Client: The target is muscle fatty acid-binding protein from Pancrustacea.

Target sequence: MSLIFDKKYKLDTSENFDEYMKALGVGLVKRTLGNSATPVVELTKTDDGKLALSSNSTMKNSLIVFSLDEEFVEETLDGRKVNSIIRQDGNKLVHVQKSDKHSETTIVREFNPDELKMVLTIDNITCTRIYKPVY

Starting minibinder: DPNVDRVFQLFNQFLDAAQDIFDHLNELPKDDKGVRNVLRIPLVPRIKREARKYKRLIRAVPGVDPALVQEFVDVIDIVANAVVRYANSLA

This is the structural model for those sequences.
């Protein structure tokens, strides 16, 4: 199985996202904004051979551009500046974020034709967000 | 579109104000209910005033799709209500 590029997935269900954001130290206002958003996510390739992962909603947009297996500085939607590395495992992207402000967190994105499953973990907290294709 | 950019600017100013009010609430003394109640009381009307102010300003921006304006207005209410609920939980 391989990654799926150039396909848009919109958030359908979300479990435990507030608790995940609390563990990151995200304040109430930003958590409230995050919990109300239904972003559209897409993985694409850039002209220079890097990968781009976008998350777009009415109120907030983000784009990260990266090479697999290479550490990069990421500014997250909630305004954290973290050290990130993203690895491929078949049809999954395993995205690790490191910061001196919170425990290490891992975001696993599993790409399937009918669903993008995002599992976010920090400490003993697991957040599951299911995205469905946008036609 | 500079008008849509203005709506985003106003919305972000509201978020900054809401965050500031939340931070003040979060700094209130946890071990003194009487002092906590006195200090939190002005913060509840303050978030409500900020919400009303920015909704009015956003609605006044010309040439923006009314459906988009309403989305921003609805989120302002959601955020303001969350801050009010937090403030009331400290009573």

Consultant: All structures and binding effects here are predictions from computer-modelled interfaces, not measurements.

Client: Is the binder's Phe8 to Val a gain-of-affinity edit?

Consultant: No, it reduces predicted affinity. Phe8, in the binder's first helix, rests against Met59 in a target loop. With the smaller, branched valine, no reliable binding arrangement emerges, so the starting design remains the current lead.

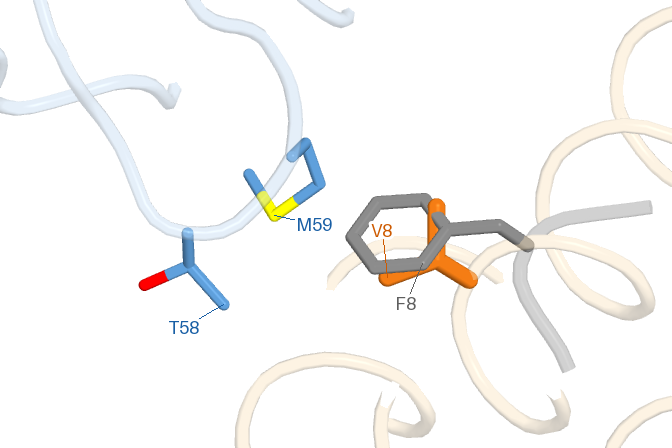
Phe8 to Val beside target Thr58 and Met59, with the old side chain gray, the new one orange and target residues blue. These views use one predicted model apiece and draw its polar contacts as dashes; a bond that most other predictions lack is treated as absent in the text.

Client: Would Leu15 to Ala strengthen how the binder grips the target?

Consultant: No, predicted binding stays roughly where it was. Leu15, in the first helix, grazes target Val29 and Leu33, while alanine brushes only Val29. Binder Phe8, Leu68 and Phe72 gain contact with target Thr58 as binder Tyr86 loses target Leu28, perhaps an even trade. Leucine stays.

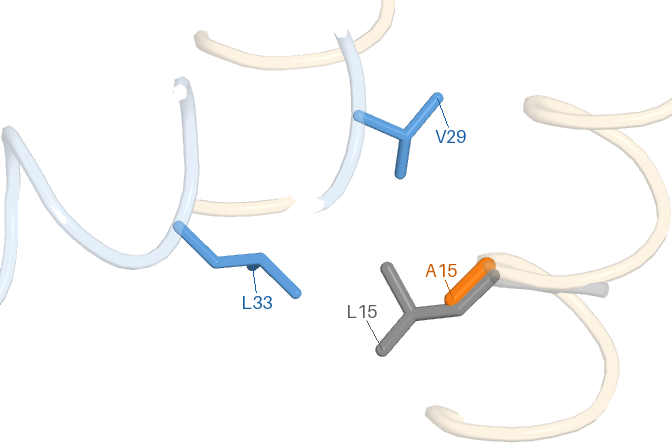
Leu15 to Ala, with target Val29 and Leu33.

Client: What's Leu15 to Trp likely to do to binding?

Consultant: Likely diminish it. Leucine's light contacts give way to a design that cannot be placed on the target with confidence. Since alanine is tolerated, the large indole ring may simply lack room.

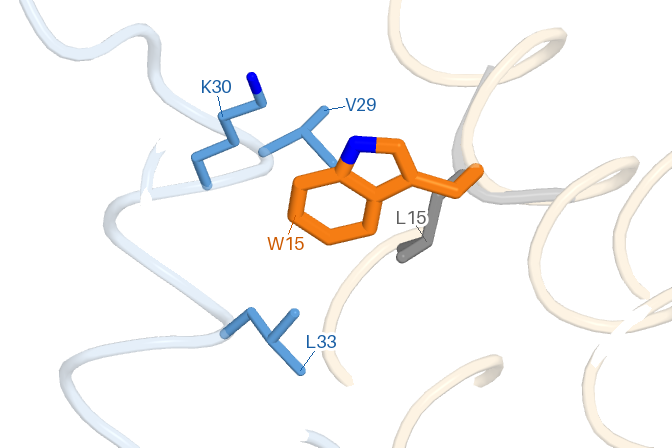
Leu15 to Trp, overlaid on the earlier design's pose, with target Val29, Lys30 and Leu33.

Client: Is Phe22 to Arg a gain or a loss for binding, in your view?

Consultant: Seemingly a loss, as modelled. Phe22, in the first helix, lies against target Leu28, whereas the arginine design has no dependable placement. Positive charge may be unwelcome near the start of this target helix, though there are no new contacts to confirm that.

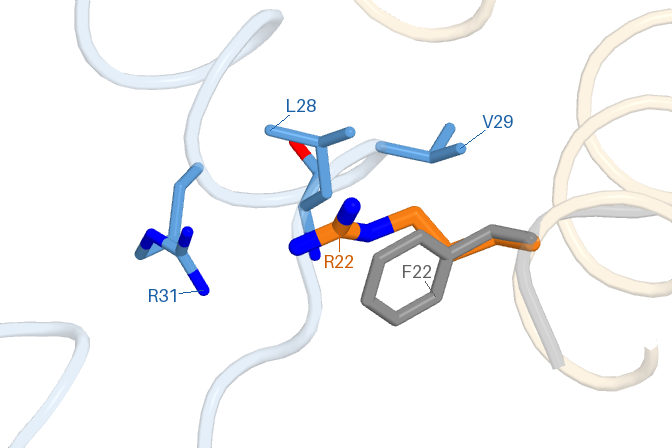
Phe22 to Arg, overlaid on the earlier design's pose, with target Leu28, Val29 and Arg31.

Client: Identify the impact of Val79 to Ile on binding strength.

Consultant: Predicted binding strength increases greatly. Both side chains, in the binder's third helix, sit against target Val29 and Thr32, and binder Ala82 now also meets target Leu28. Isoleucine's extra carbon probably fills the space against the target helix more snugly. This design becomes the current lead.

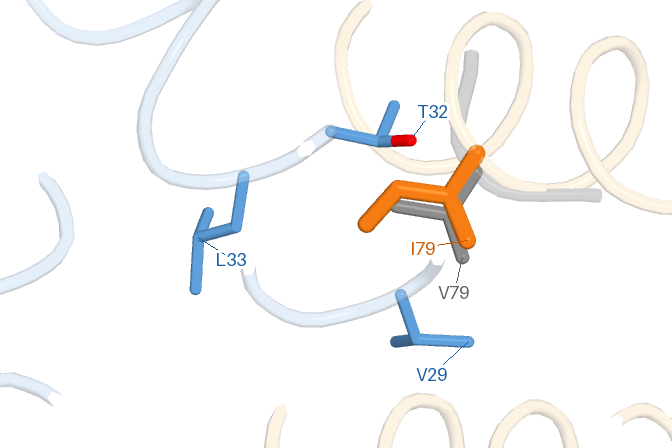
Val79 to Ile, with target Val29, Thr32 and Leu33.

Client: Is Phe8 to Lys a gain-of-affinity edit?

Consultant: Yes, predicted affinity improves. The ring's contact with target Met59 disappears and lysine only skims target Thr58, so the contacts don't explain the gain. Lysine favors helices more than valine does, which might distinguish them, but the valine design also lacks Ile79. The current lead now carries Lys8 and Ile79.

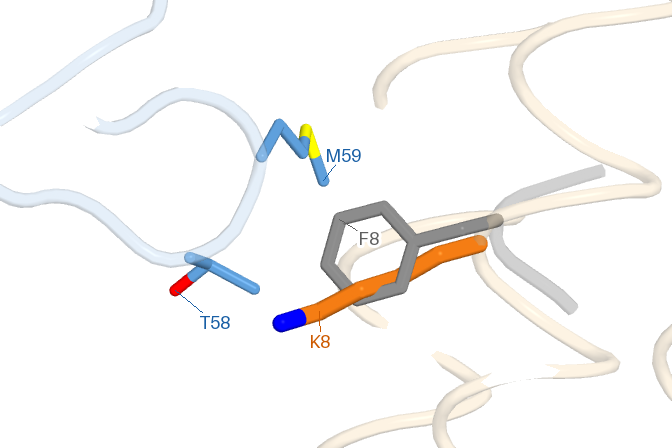
Phe8 to Lys, with target Thr58 and Met59.

Client: Would Ile79 to Thr strengthen the grip?

Consultant: No, it sharply weakens the predicted grip. In the current lead, Ile79 presses on target Thr32. Threonine meets target Val29 instead, while binder Ile78 takes up the Thr32 contact. A small polar side chain probably fills this hydrophobic spot poorly, and its hydroxyl is costly to bury.

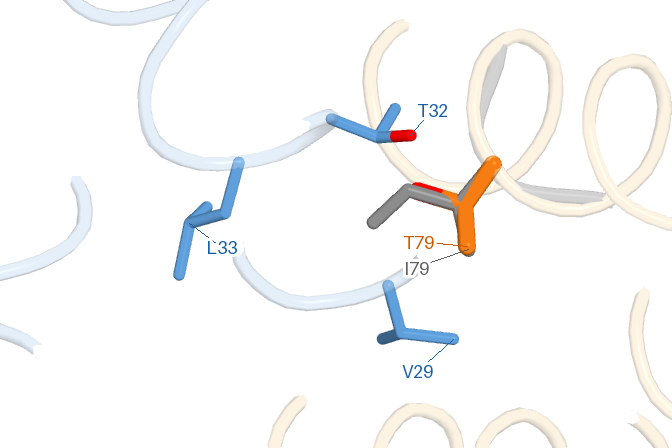
Ile79 to Thr, with target Val29, Thr32 and Leu33.

Client: What's Tyr86 to Val likely to do to binding?

Consultant: The prediction is that it diminishes it. Tyr86, near the end of the third helix, leans on target Leu28, which valine scarcely reaches. The longer aromatic side chain seems to provide useful cover for that leucine.

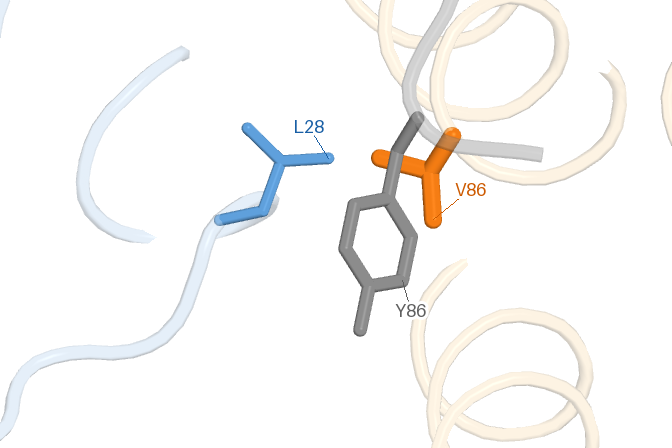
Tyr86 to Val, with target Leu28.

Client: Would you call Leu68 to Ile a gain or a loss?

Consultant: Seemingly neither; the prediction is a wash. Either isomer at this third-helix position only brushes target Thr58, so moving the branch probably changes little at the edge of the interface. Leu68 stays.

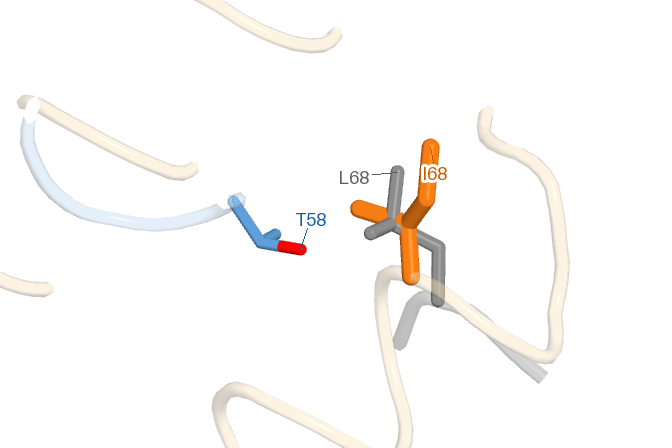
Leu68 to Ile, with target Thr58.

Client: Identify the impact of Val83 to Thr on binding strength.

Consultant: Computed binding strength decreases steeply. Val83, in the third helix, lightly touches target Leu28 and Val29, and threonine keeps only the Leu28 touch. That small difference hardly explains the drop. The shapes are similar, so the likelier cause is a hydroxyl placed in nonpolar surroundings.

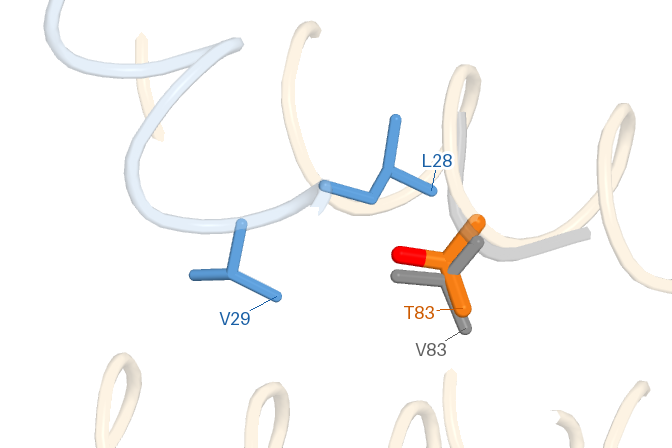
Val83 to Thr, with target Leu28 and Val29.

Client: Does Glu71 to Arg gain affinity?

Consultant: No, predicted affinity is essentially unchanged. Glu71, in the third helix, hydrogen-bonds to target Thr58. Arginine bonds to the backbone of target Ser36 instead and lies along target Thr58 and Met59. One set of interactions apparently substitutes for the other, and Glu71 is kept.

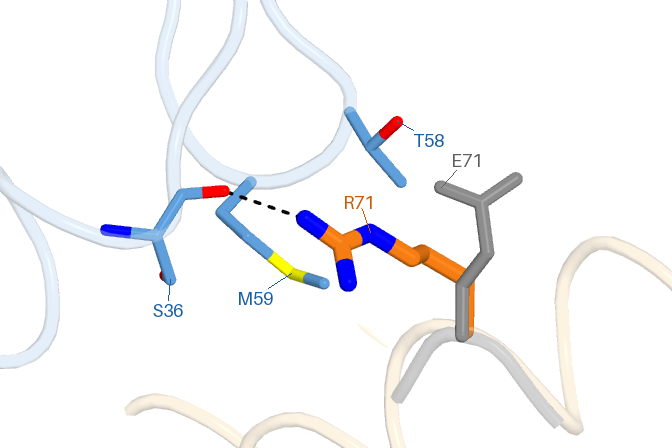
Glu71 to Arg, with target Ser36, Thr58 and Met59.

Client: Would Val83 to Ile tighten the binder's hold?

Consultant: No, modelled binding stays about level. Valine's glancing contacts with target Leu28 and Val29 become firmer packing against Val29 alone. Taken with the threonine design, this suggests that nonpolar character matters more here than added size. Val83 stays.

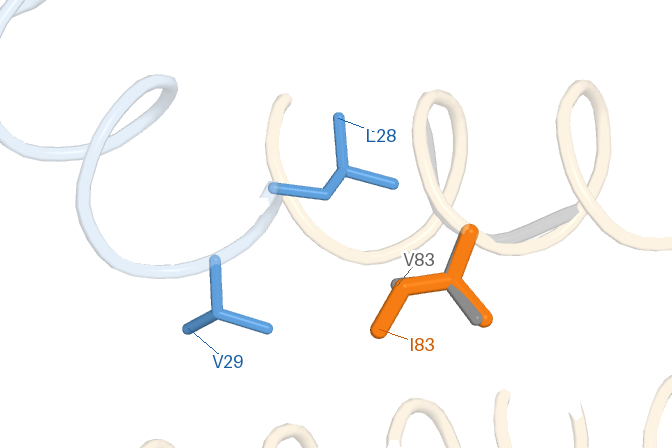
Val83 to Ile, with target Leu28 and Val29.

Client: What's Phe72 to Tyr likely to do?

Consultant: Likely nothing to predicted binding. Both rings, on the third helix, nestle against target Thr58 and Met59, and tyrosine adds a hydrogen bond to the Thr58 backbone. That bond may only repay the cost of taking the hydroxyl out of water. The edit is not carried forward.

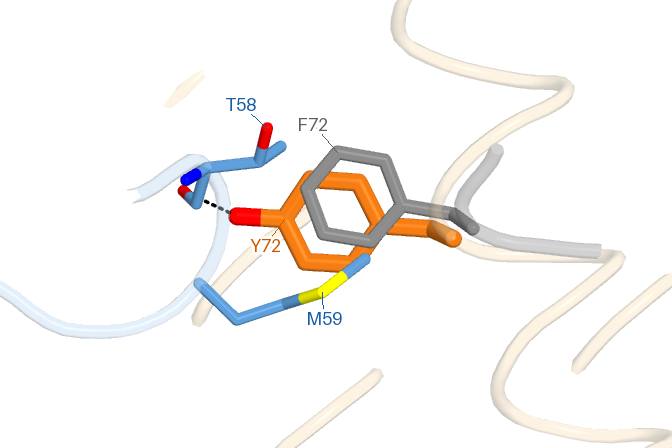
Phe72 to Tyr, with target Thr58 and Met59.

Client: In your view, is Val38 to Ile a gain or a loss?

Consultant: Neither, by the prediction. This position is in the binder's second helix, and neither side chain makes lasting contact with the target, so the extra carbon presumably has nothing to add. The current lead stands.

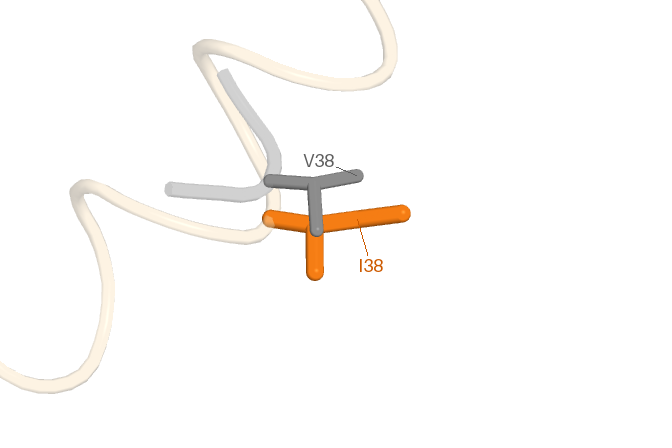
Val38 to Ile, with no target residue near enough to draw.

Client: What impact does Ala82 to Lys have on binding strength?

Consultant: Predicted strength decreases greatly. Ala82, in the third helix, sits against target Leu28. Lysine reaches both Leu28 and target Thr32, but binder Tyr86 loses its hold on Leu28. The long, charged side chain probably crowds a closely fitted patch.

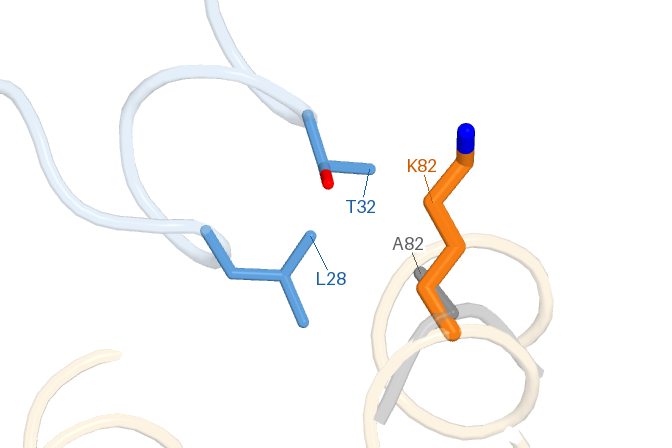
Ala82 to Lys, with target Leu28 and Thr32.

Client: Is Phe22 to Trp a gain-of-affinity edit?

Consultant: No, expected affinity is about the same. Tryptophan rests on target Leu28 just as phenylalanine does. The larger ring finds no new partner, and the edit is not kept.

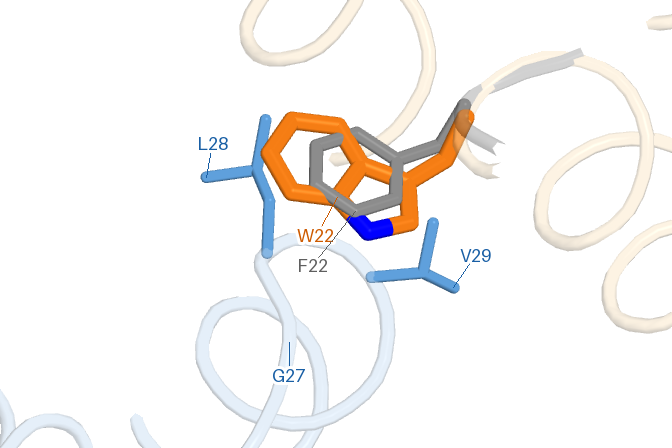
Phe22 to Trp, with target Gly27, Leu28 and Val29.

Client: Would Phe22 to Glu strengthen the grip?

Consultant: Yes, it strengthens predicted binding. Where phenylalanine meets only target Leu28, glutamate fits against target Gly27, Leu28 and Val29 and hydrogen-bonds to the backbone of the latter two. A helix's first turn has free NH groups and a partial positive charge, so the carboxylate probably caps the target helix. That would also fit arginine's loss and tryptophan's lack of effect. Glu22 joins the current lead.

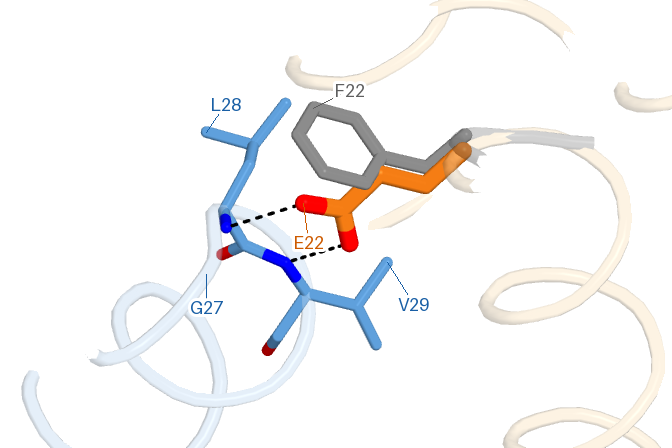
Phe22 to Glu, with target Gly27, Leu28 and Val29.

Client: What's Glu71 to Lys likely to do to binding?

Consultant: Next to nothing is expected. The hydrogen bond to target Thr58 gives way to packing against the same residue. As with arginine, reversing the charge seems to matter little here, and Glu71 stays.

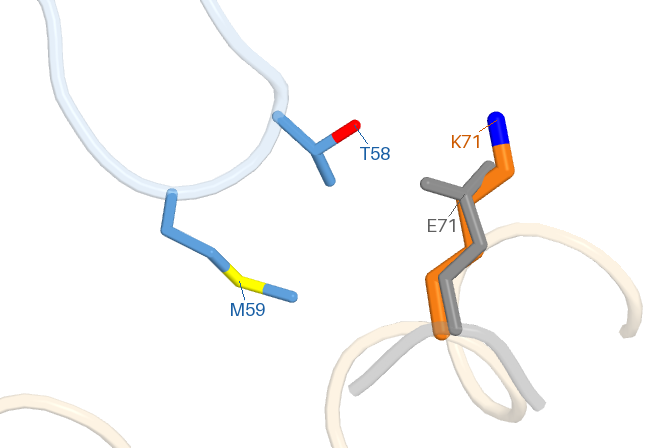
Glu71 to Lys, with target Thr58 and Met59.

Client: Which design ranks best overall?

Consultant: The one combining Phe8 to Lys, Phe22 to Glu and Val79 to Ile. It is predicted to bind far better than the start, with a confidently modelled interface.

Its sequence: DPNVDRVKQLFNQFLDAAQDIEDHLNELPKDDKGVRNVLRIPLVPRIKREARKYKRLIRAVPGVDPALVQEFVDVIDIIANAVVRYANSLA

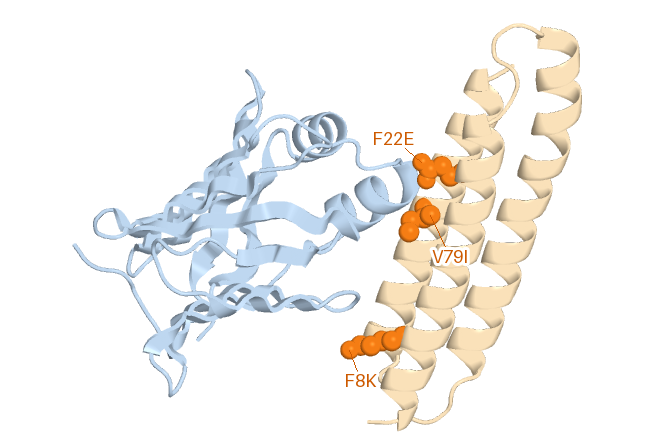
The whole final complex, with the target pale blue, the binder pale orange and the edited Lys8, Glu22 and Ile79 side chains as orange spheres.

Client: What does this target want from a binder?

Consultant: The predictions favor a nonpolar face, formed by the binder's first and third helices, with glutamate at binder position 22 to bond with the backbone of target Leu28 and Val29. Against target Leu28, Val29 and Thr32, they favor a binder with isoleucine at 79, a small residue such as alanine at 82, valine or isoleucine at 83, and tyrosine's reach at 86.

At the target's Thr58 and Met59 loop, binder position 72 accepts phenylalanine or tyrosine, and 71 accepts either charge. Lysine is preferred at 8, for unclear reasons. Binder Phe11, Ala18 and Val75 add nonpolar contacts, but no edit tests them.

The predictions argue against threonine at 79 or 83 and lysine at 82 above all, and also against tryptophan at 15, arginine at 22 and valine at 8 or 86.